# Designing a minibinder for a Pre (Mob) type recombination enzyme

The target was a Pre (Mob) type recombination enzyme from Rhodobacterales, or possibly one domain of it.

Target sequence: MAASEYPVVLRFEGMNPDQIGRYEVHRLRKGGDLGHIDPNKPKPRRLIGSETWAQEALAEINLMKTQNFAYELADLDRRNRRKDIAKRVVEGPRDPWRASKHGPLREVILTANKEWFEKTASSDVLFDTQREDDFERTAVEWLRENFGDDVIHARADLDEQTYHIHAVIMPRATVERYGKTCAILQPSAHPLIQNYEDAQDSVGAKFASLVSTPFEFSPIVPK

Starting binder sequence: MTVDEEIEKALKEAKESDELGIEEPGSFKFNLFGSYFLIKGNYESFVKYASSPNSGVDPEYAEEIIRKYEEALKILEPVVKKRLLRLILKEDL

All structures and binding effects described here were inferred by computation, and none was measured.

## 1. Tyr49Phe/Ser55Thr

After Tyr49Phe/Ser55Thr, the predicted interface was about as stable as before. In the binder's second helix, Tyr49 had only grazed target Glu24 and Ala54, whereas Phe packed against both, along with Gly21 and Gln55. Binder loop residue 55 stayed peripheral, brushing target Leu28 as Ser and also Val25 as Thr. The extra packing brought no evident gain, and the starting sequence remained the working design.

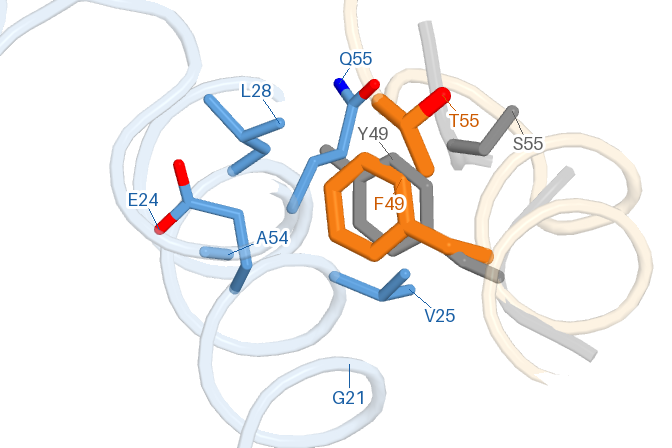
Tyr49Phe/Ser55Thr, with old side chains in gray, new ones in orange, and target residues including Gly21, Glu24, Leu28 and Gln55 in blue. The close-ups each come from a single predicted structure, whose polar contacts are dashed; a bond that most other predictions lack is treated as absent in the text.

## 2. Phe46His/Glu91Gly

Against the working design, Phe46His/Glu91Gly was predicted to leave binding essentially unchanged. In helix 2, His46 lost the faint contact Phe had made with target Gln55. Near the binder's end, Glu91 had packed against target Arg82 and Lys83 and hydrogen-bonded to the Lys83 backbone, while Gly merely skimmed Lys83. Hydrogen bonds to target Asn62 also rearranged. Neither original side chain appeared essential, but the variant was not kept.

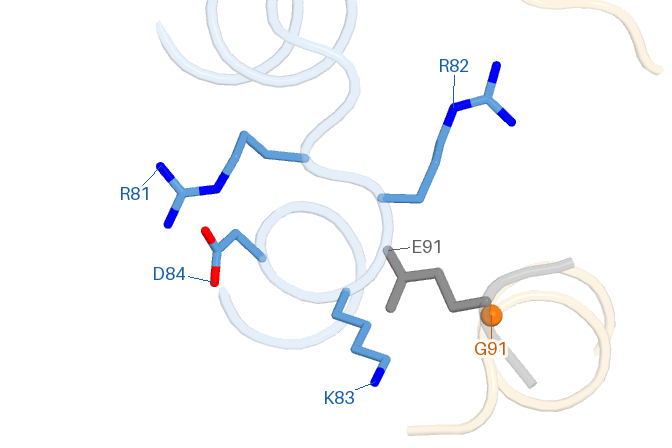
Glu91Gly beside target Arg82 and Lys83.

## 3. Gly41Trp/Glu91Gln

Owing to Gly41Trp/Glu91Gln, the modelled complex weakened greatly, and the variant was dropped. No reliable binding arrangement emerged. Gly41, in helix 2, had been close enough to target Asn62 for a backbone hydrogen bond, so a bulky indole may not have fitted. The earlier tolerance of Gly91 also pointed toward Trp41, although the changes were not tested separately.

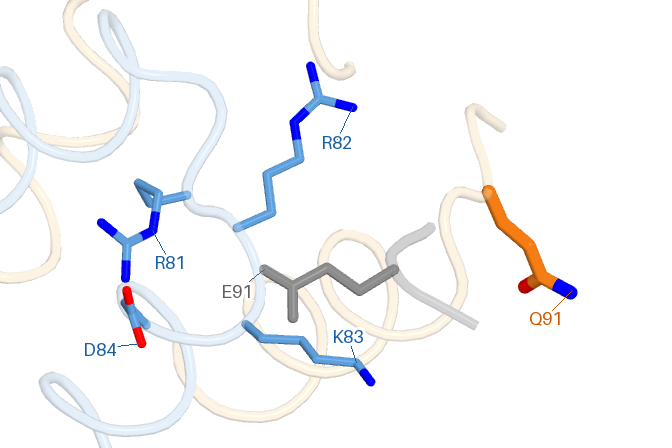
Glu91Gln near target Arg82 and Lys83, with the variant laid onto the earlier design's pose.

## 4. Leu38Ile/Glu91Phe

The prediction for Leu38Ile/Glu91Phe was severely impaired binding, and both changes were discarded. The binder could not be placed with confidence. Leu38, in helix 2, had packed against target Asn62, Leu63 and Thr66. Ile is equally hydrophobic but branches nearer the backbone, which may have spoiled that fit. Phe91, an aromatic replacement beside the target's charged Arg82 and Lys83, could also have contributed.

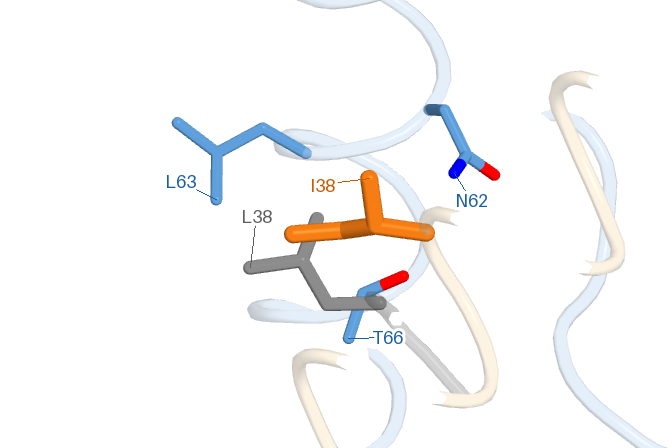
Leu38Ile with target Asn62, Leu63 and Thr66.

## 5. Phe37Gln/Leu84Phe

With Phe37Gln/Leu84Phe adopted, predicted binding would have fallen below that of the working design, which therefore stayed. Phe37, in helix 2, had covered target Phe69, Val89, Gly92 and Pro93, but Gln reached only Phe69 and Pro93. In helix 3, Phe84 kept Leu's packing on target Ala86 and Val89 and added Val90. A polar amide probably suited the nonpolar patch at binder position 37 less well than a ring.

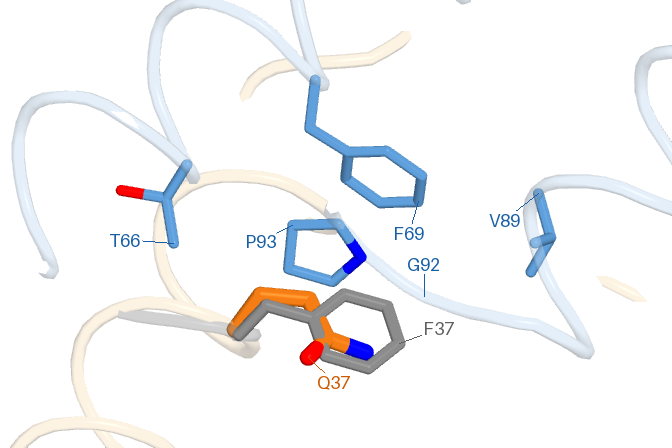
Phe37Gln among target Phe69, Val89, Gly92 and Pro93.

## 6. Leu38Glu/Asn54Asp

The interface after Leu38Glu/Asn54Asp was predicted to be less stable, and the variant was set aside. Glu38 retained packing on target Thr66 and made a backbone hydrogen bond to Asn62, but lost Leu63. Binder residues 41 and 45 lost their hydrogen bonds to that asparagine. In the loop, Asp54 gave up Asn's packing on target Lys30 and only brushed Val25. Putting a carboxylate where leucine had packed was a plausible cost.

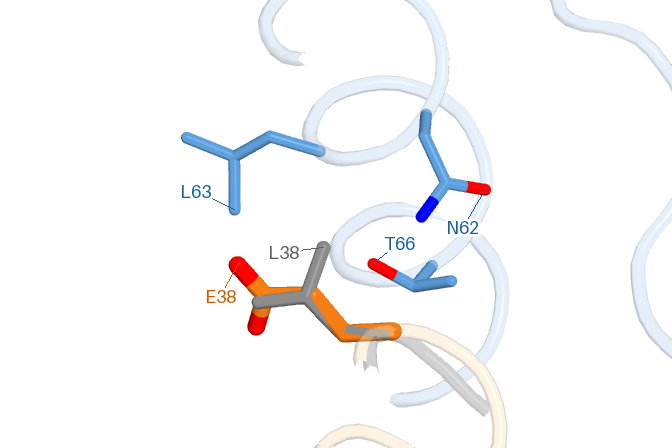
Leu38Glu against target Asn62, Leu63 and Thr66.

## 7. Phe30Met/Tyr49Phe

Compared with the working design, Phe30Met/Tyr49Phe was expected to bind about equally well. Met30, in helix 2, preserved Phe's packing on target Leu73, Ala74, Asp77 and Ile85, suggesting that this site needed hydrophobic bulk more than aromaticity. Phe49 packed on target Gly21, Ala54 and Gln55, again without evident benefit. Neither change was carried forward.

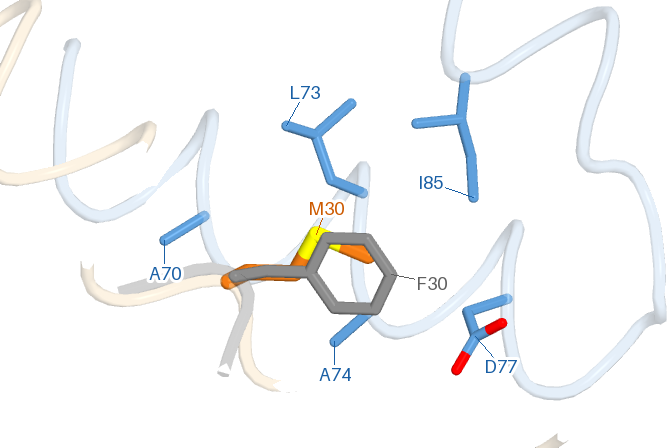
Phe30Met beside target Leu73, Ala74, Asp77 and Ile85.

## 8. Gly41Ala/Ser52Asp

With Gly41Ala/Ser52Asp, the predicted complex strengthened, and this became the working design. Ala41 kept the backbone hydrogen bond to target Asn62 and added packing against it. Alanine also favors a helix more than glycine does. Loop residue 52, previously without a steady contact, now lightly touched target Gly21 and Arg22. Nearby, binder Lys48 gained a salt bridge to target Asp18, and binder Tyr49 packed on target Leu58. Either change could have supplied the benefit.

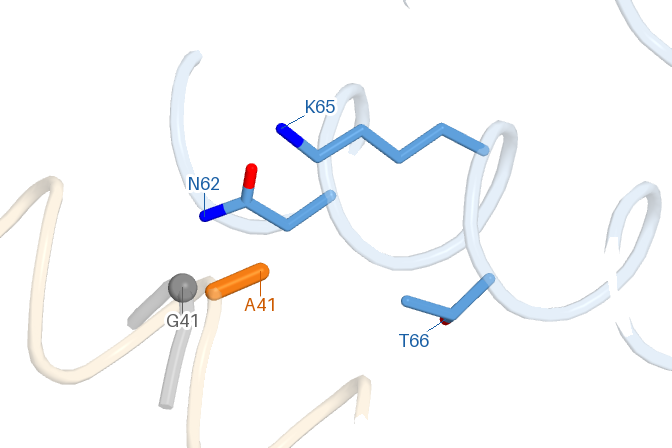
Gly41Ala near target Asn62, Lys65 and Thr66.

## 9. Ala41Pro/Gly56Phe

Modelling of Ala41Pro/Gly56Phe indicated far weaker binding, so the working design stood. No dependable pose was found. Proline lacks the backbone NH that a helix needs and may have distorted the segment facing target Asn62. Gly56 had only grazed target Lys30, but replacing it with a large ring could have restricted the binder's loop.

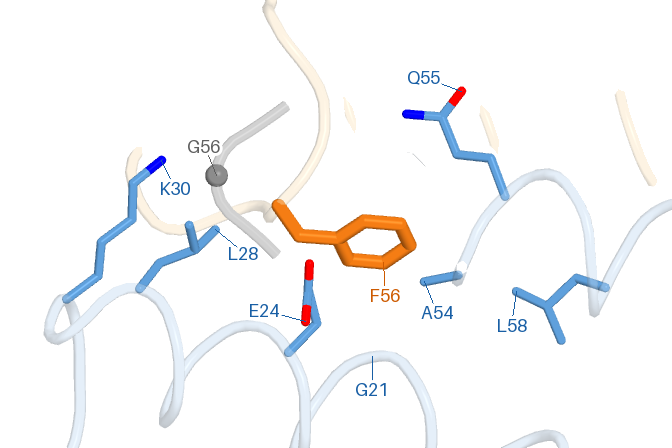
Gly56Phe with target residues including Glu24, Leu28, Lys30 and Gln55.

## 10. Leu38Ile/Lys90Gly

Had Leu38Ile/Lys90Gly gone ahead, the predicted binding would have been much poorer, and the pair was rejected. The binder shifted, with Ile38 touching target Lys65 in place of Leu63. Binder Phe37 lost target Phe69, and binder Ala41 lost target Asn62. Loop residue 90 had only marginal contact with target Arg82 as either Lys or Gly. Together with variant 4, this suggested that position 38 was sensitive to shape, though Ile was never tested alone.

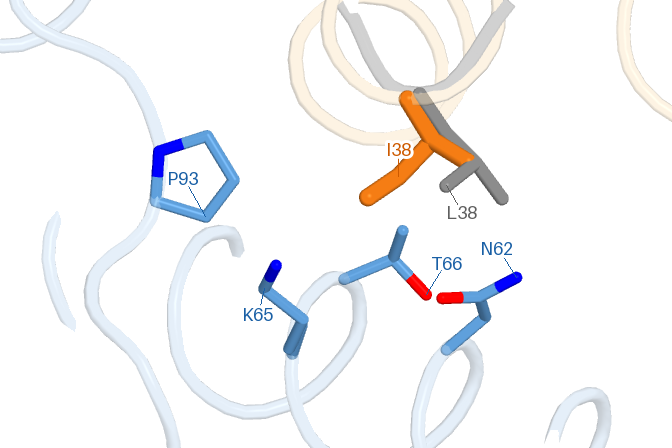
Leu38Ile near target Asn62, Lys65 and Thr66, with the old binder laid onto the new pose.

## 11. Asn42Thr/Tyr49Phe

After Asn42Thr/Tyr49Phe, the modelled interface was far less stable, and the variant was abandoned. Its placement was too uncertain to assign contacts. Asn42, in helix 2, had hydrogen-bonded to target Asn62, which the shorter, branched Thr might not reach. Phe49 had been tolerated in earlier variants, making Thr42 the likelier cause. However, Tyr49 had since packed more extensively, including on target Ile20 and Leu58, so its replacement could also have mattered.

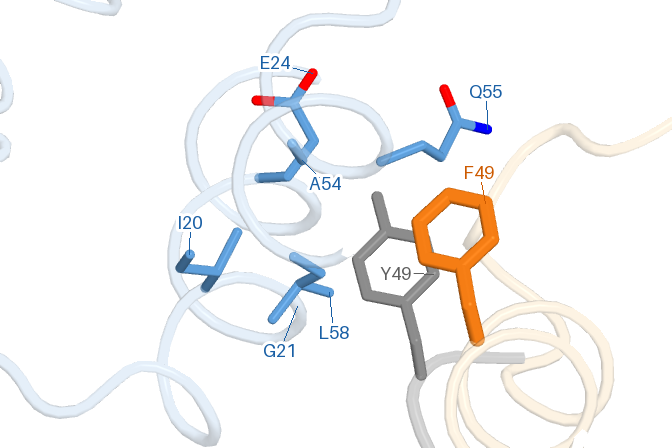
Tyr49Phe among target Ile20, Gly21, Ala54, Gln55 and Leu58.

## 12. Phe30Arg/Leu38Gln

Relative to the working design, Phe30Arg/Leu38Gln was predicted to make a poorer binder, and it was not kept. Arg30 made no steady contact where Phe had packed on target Leu73, Ala74 and Asp77, despite the opposite charge on Asp77. Gln38 held target Thr66 but lost Asn62 and Leu63. Both changes replaced hydrophobic packing groups with polar ones, and both probably contributed.

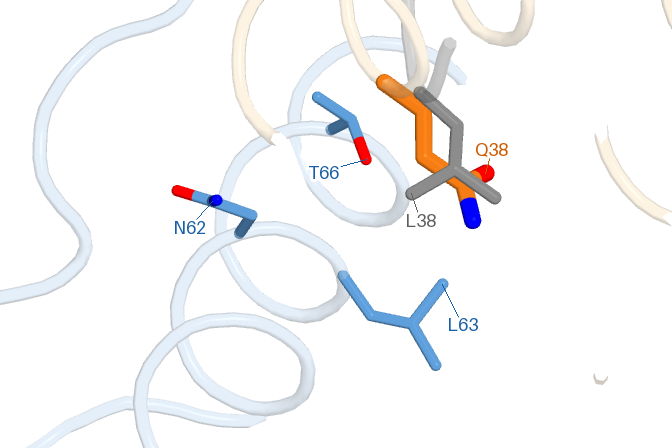
Leu38Gln beside target Asn62, Leu63 and Thr66.

## 13. Lys29Arg/Leu87Asp

As a result of Lys29Arg/Leu87Asp, the computed complex weakened, and the working design was retained. In helix 2, Lys29 had lacked a steady contact. Arg formed a salt bridge with target Asp77 but also approached the like-charged Arg82. In helix 3, Asp87 scarcely reached that target arginine, against which Leu had packed. Repulsion and lost packing may have outweighed the new ion pair.

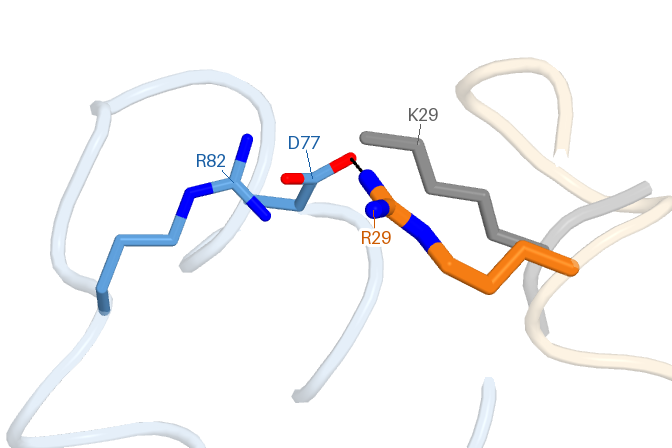
Lys29Arg with target Asp77 and Arg82.

## 14. Gly26Ser/Asn54Gly

The prediction for Gly26Ser/Asn54Gly was improved binding, and this variant became the working design. Loop residue 26 had no steady target contact before or after. Gly54 exchanged Asn's packing on target Val25 for light contacts with Val25, Leu28 and Arg29. Binder Asp52 now packed on target Val25, while binder Lys48 lost its salt bridge to target Asp18. Glycine may have let the loop settle differently, but the contacts did not clearly explain the gain.

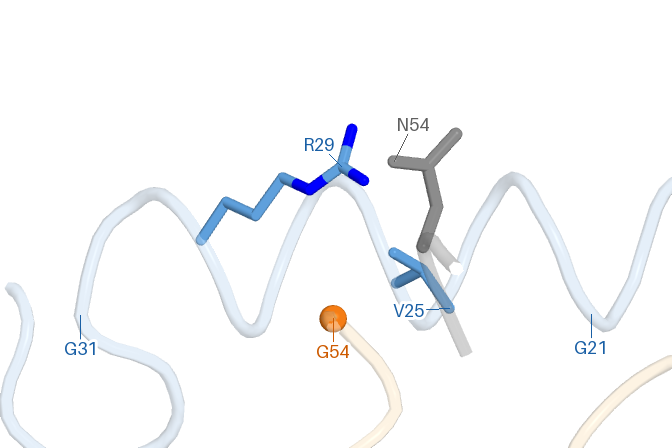
Asn54Gly near target Gly21, Val25, Arg29 and Gly31.

## 15. Phe30Ile/Ile88Glu

If adopted, Phe30Ile/Ile88Glu would have roughly matched the working design in predicted binding, so nothing was replaced. Like Met before it, Ile30 preserved packing on target Leu73, Ala74, Asp77 and Ile85. In helix 3, Glu88 still packed on target Ala86. A salt bridge present in the working design, between binder Lys29 and target Asp77, disappeared without evident net cost.

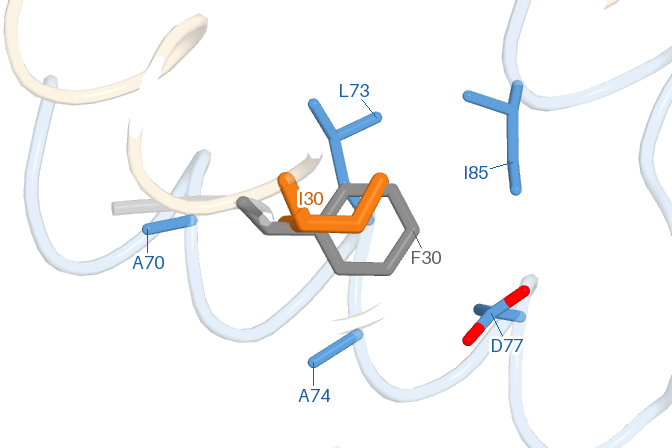
Phe30Ile against target Leu73, Ala74, Asp77 and Ile85.

## 16. Ala41Leu/Leu84His

The interface following Ala41Leu/Leu84His was predicted to be less stable, and the pair was discarded. Leu41 kept Ala's packing and backbone hydrogen bond with target Asn62. His84 still packed on target Val89 but traded packing on Ala86 for a hydrogen bond to its backbone. Binder Ile88 also lost that alanine. Poorer nonpolar coverage by helix 3 was one possible cause, though a cost from the larger Leu41 could not be excluded.

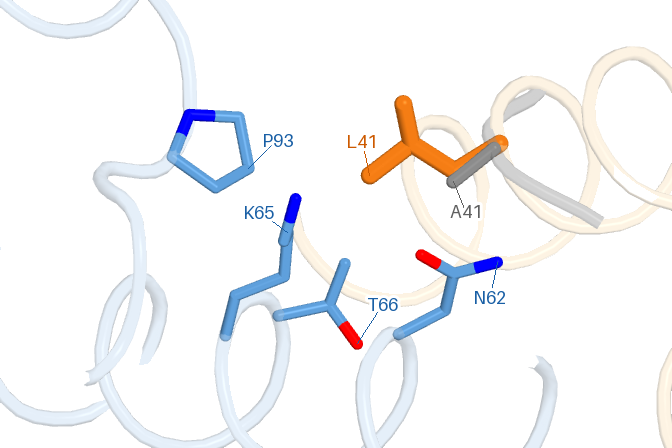
Ala41Leu near target Asn62, Lys65, Thr66 and Pro93.

## 17. Gly34Val/Leu84Val

Against the working design, Gly34Val/Leu84Val was expected to leave binding about the same. In helix 2, Val34 packed on target Thr66 and Ala70, which Gly had barely reached. The shorter Val84 kept target Val89 but lost Ala86. Binder Phe30 and Phe33 lost some packing while binder Lys48 and Tyr49 gained some. Gains and losses may have cancelled, and the variant was not adopted.

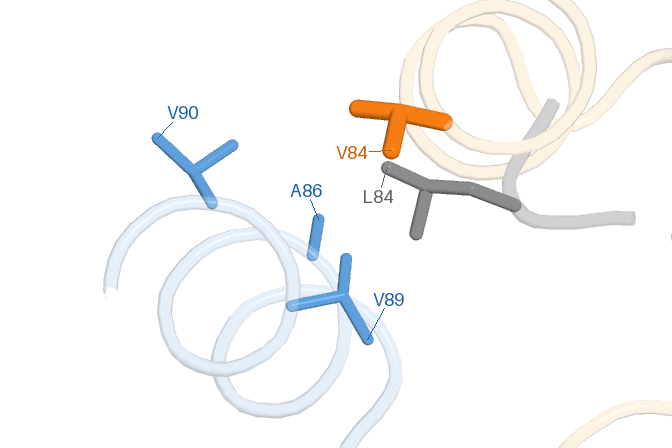
Leu84Val beside target Ala86, Val89 and Val90.

## 18. Ala41Gly/Leu84Val

Owing to Ala41Gly/Leu84Val, the predicted complex weakened, and the working design stayed. Gly41 retained the backbone hydrogen bond to target Asn62 but lost the packing, while Val84 again lost target Ala86. Read alongside variant 8, this supported a role for the Ala41 methyl group. It did not prove one, since Val34 might have masked a cost of Val84 in variant 17.

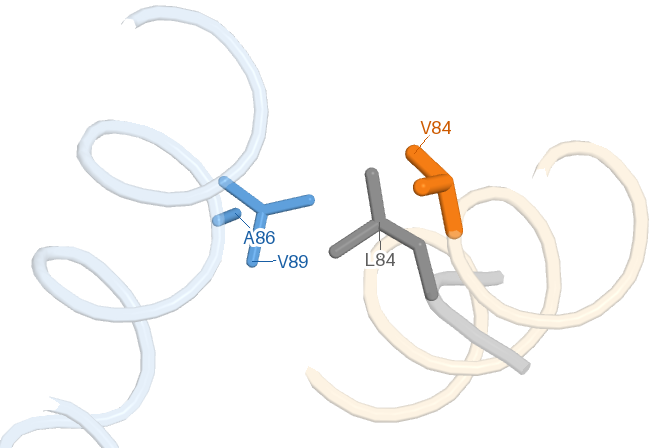
Leu84Val with target Ala86 and Val89.

## What the predictions favor

The best design was variant 14, carrying Gly26Ser/Gly41Ala/Ser52Asp/Asn54Gly. It was predicted to bind far better than the starting sequence, with a confidently modelled interface.

Final binder sequence: MTVDEEIEKALKEAKESDELGIEEPSSFKFNLFGSYFLIKANYESFVKYASDPGSGVDPEYAEEIIRKYEEALKILEPVVKKRLLRLILKEDL

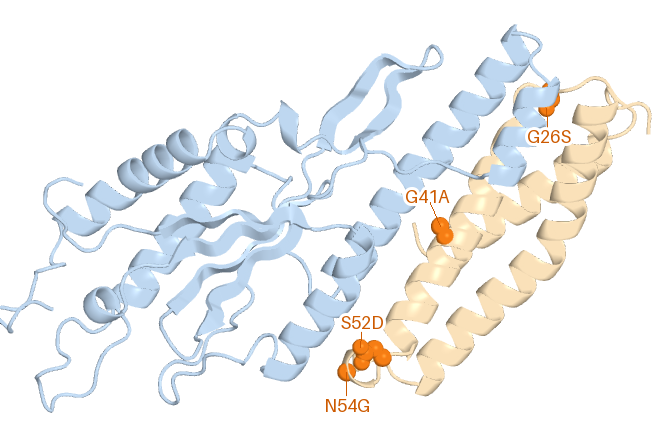
The final complex, with the target in pale blue, the binder in pale orange and side chains that differ from the start as orange spheres.

The predictions favored a hydrophobic face on binder helix 2. Phe30, Phe33 and Phe37 covered the target surface around Phe69, Leu73, Ile85 and Val89, while Leu84 in helix 3 packed on target Ala86 and Val89. Position 30 accepted Met or Ile, but position 38 appeared to need leucine's particular shape against target Leu63 and Thr66.

Target Asn62 was the polar center, hydrogen-bonded by binder Asn42, Ser45 and the backbone of residue 41, where the small Ala was favored. Farther along, binder position 49 accepted Tyr or, in the starting background, Phe. The best loop combined Gly54 with Asp52, which formed a salt bridge to target Arg29.

Although every change was tested with a partner, the predictions argued against polar replacements at binder positions 30, 37 and 38, Ile at 38, Trp or Pro at 41, and Thr at 42. A new salt bridge or hydrogen bond was no assurance of better predicted binding when packing was lost alongside it.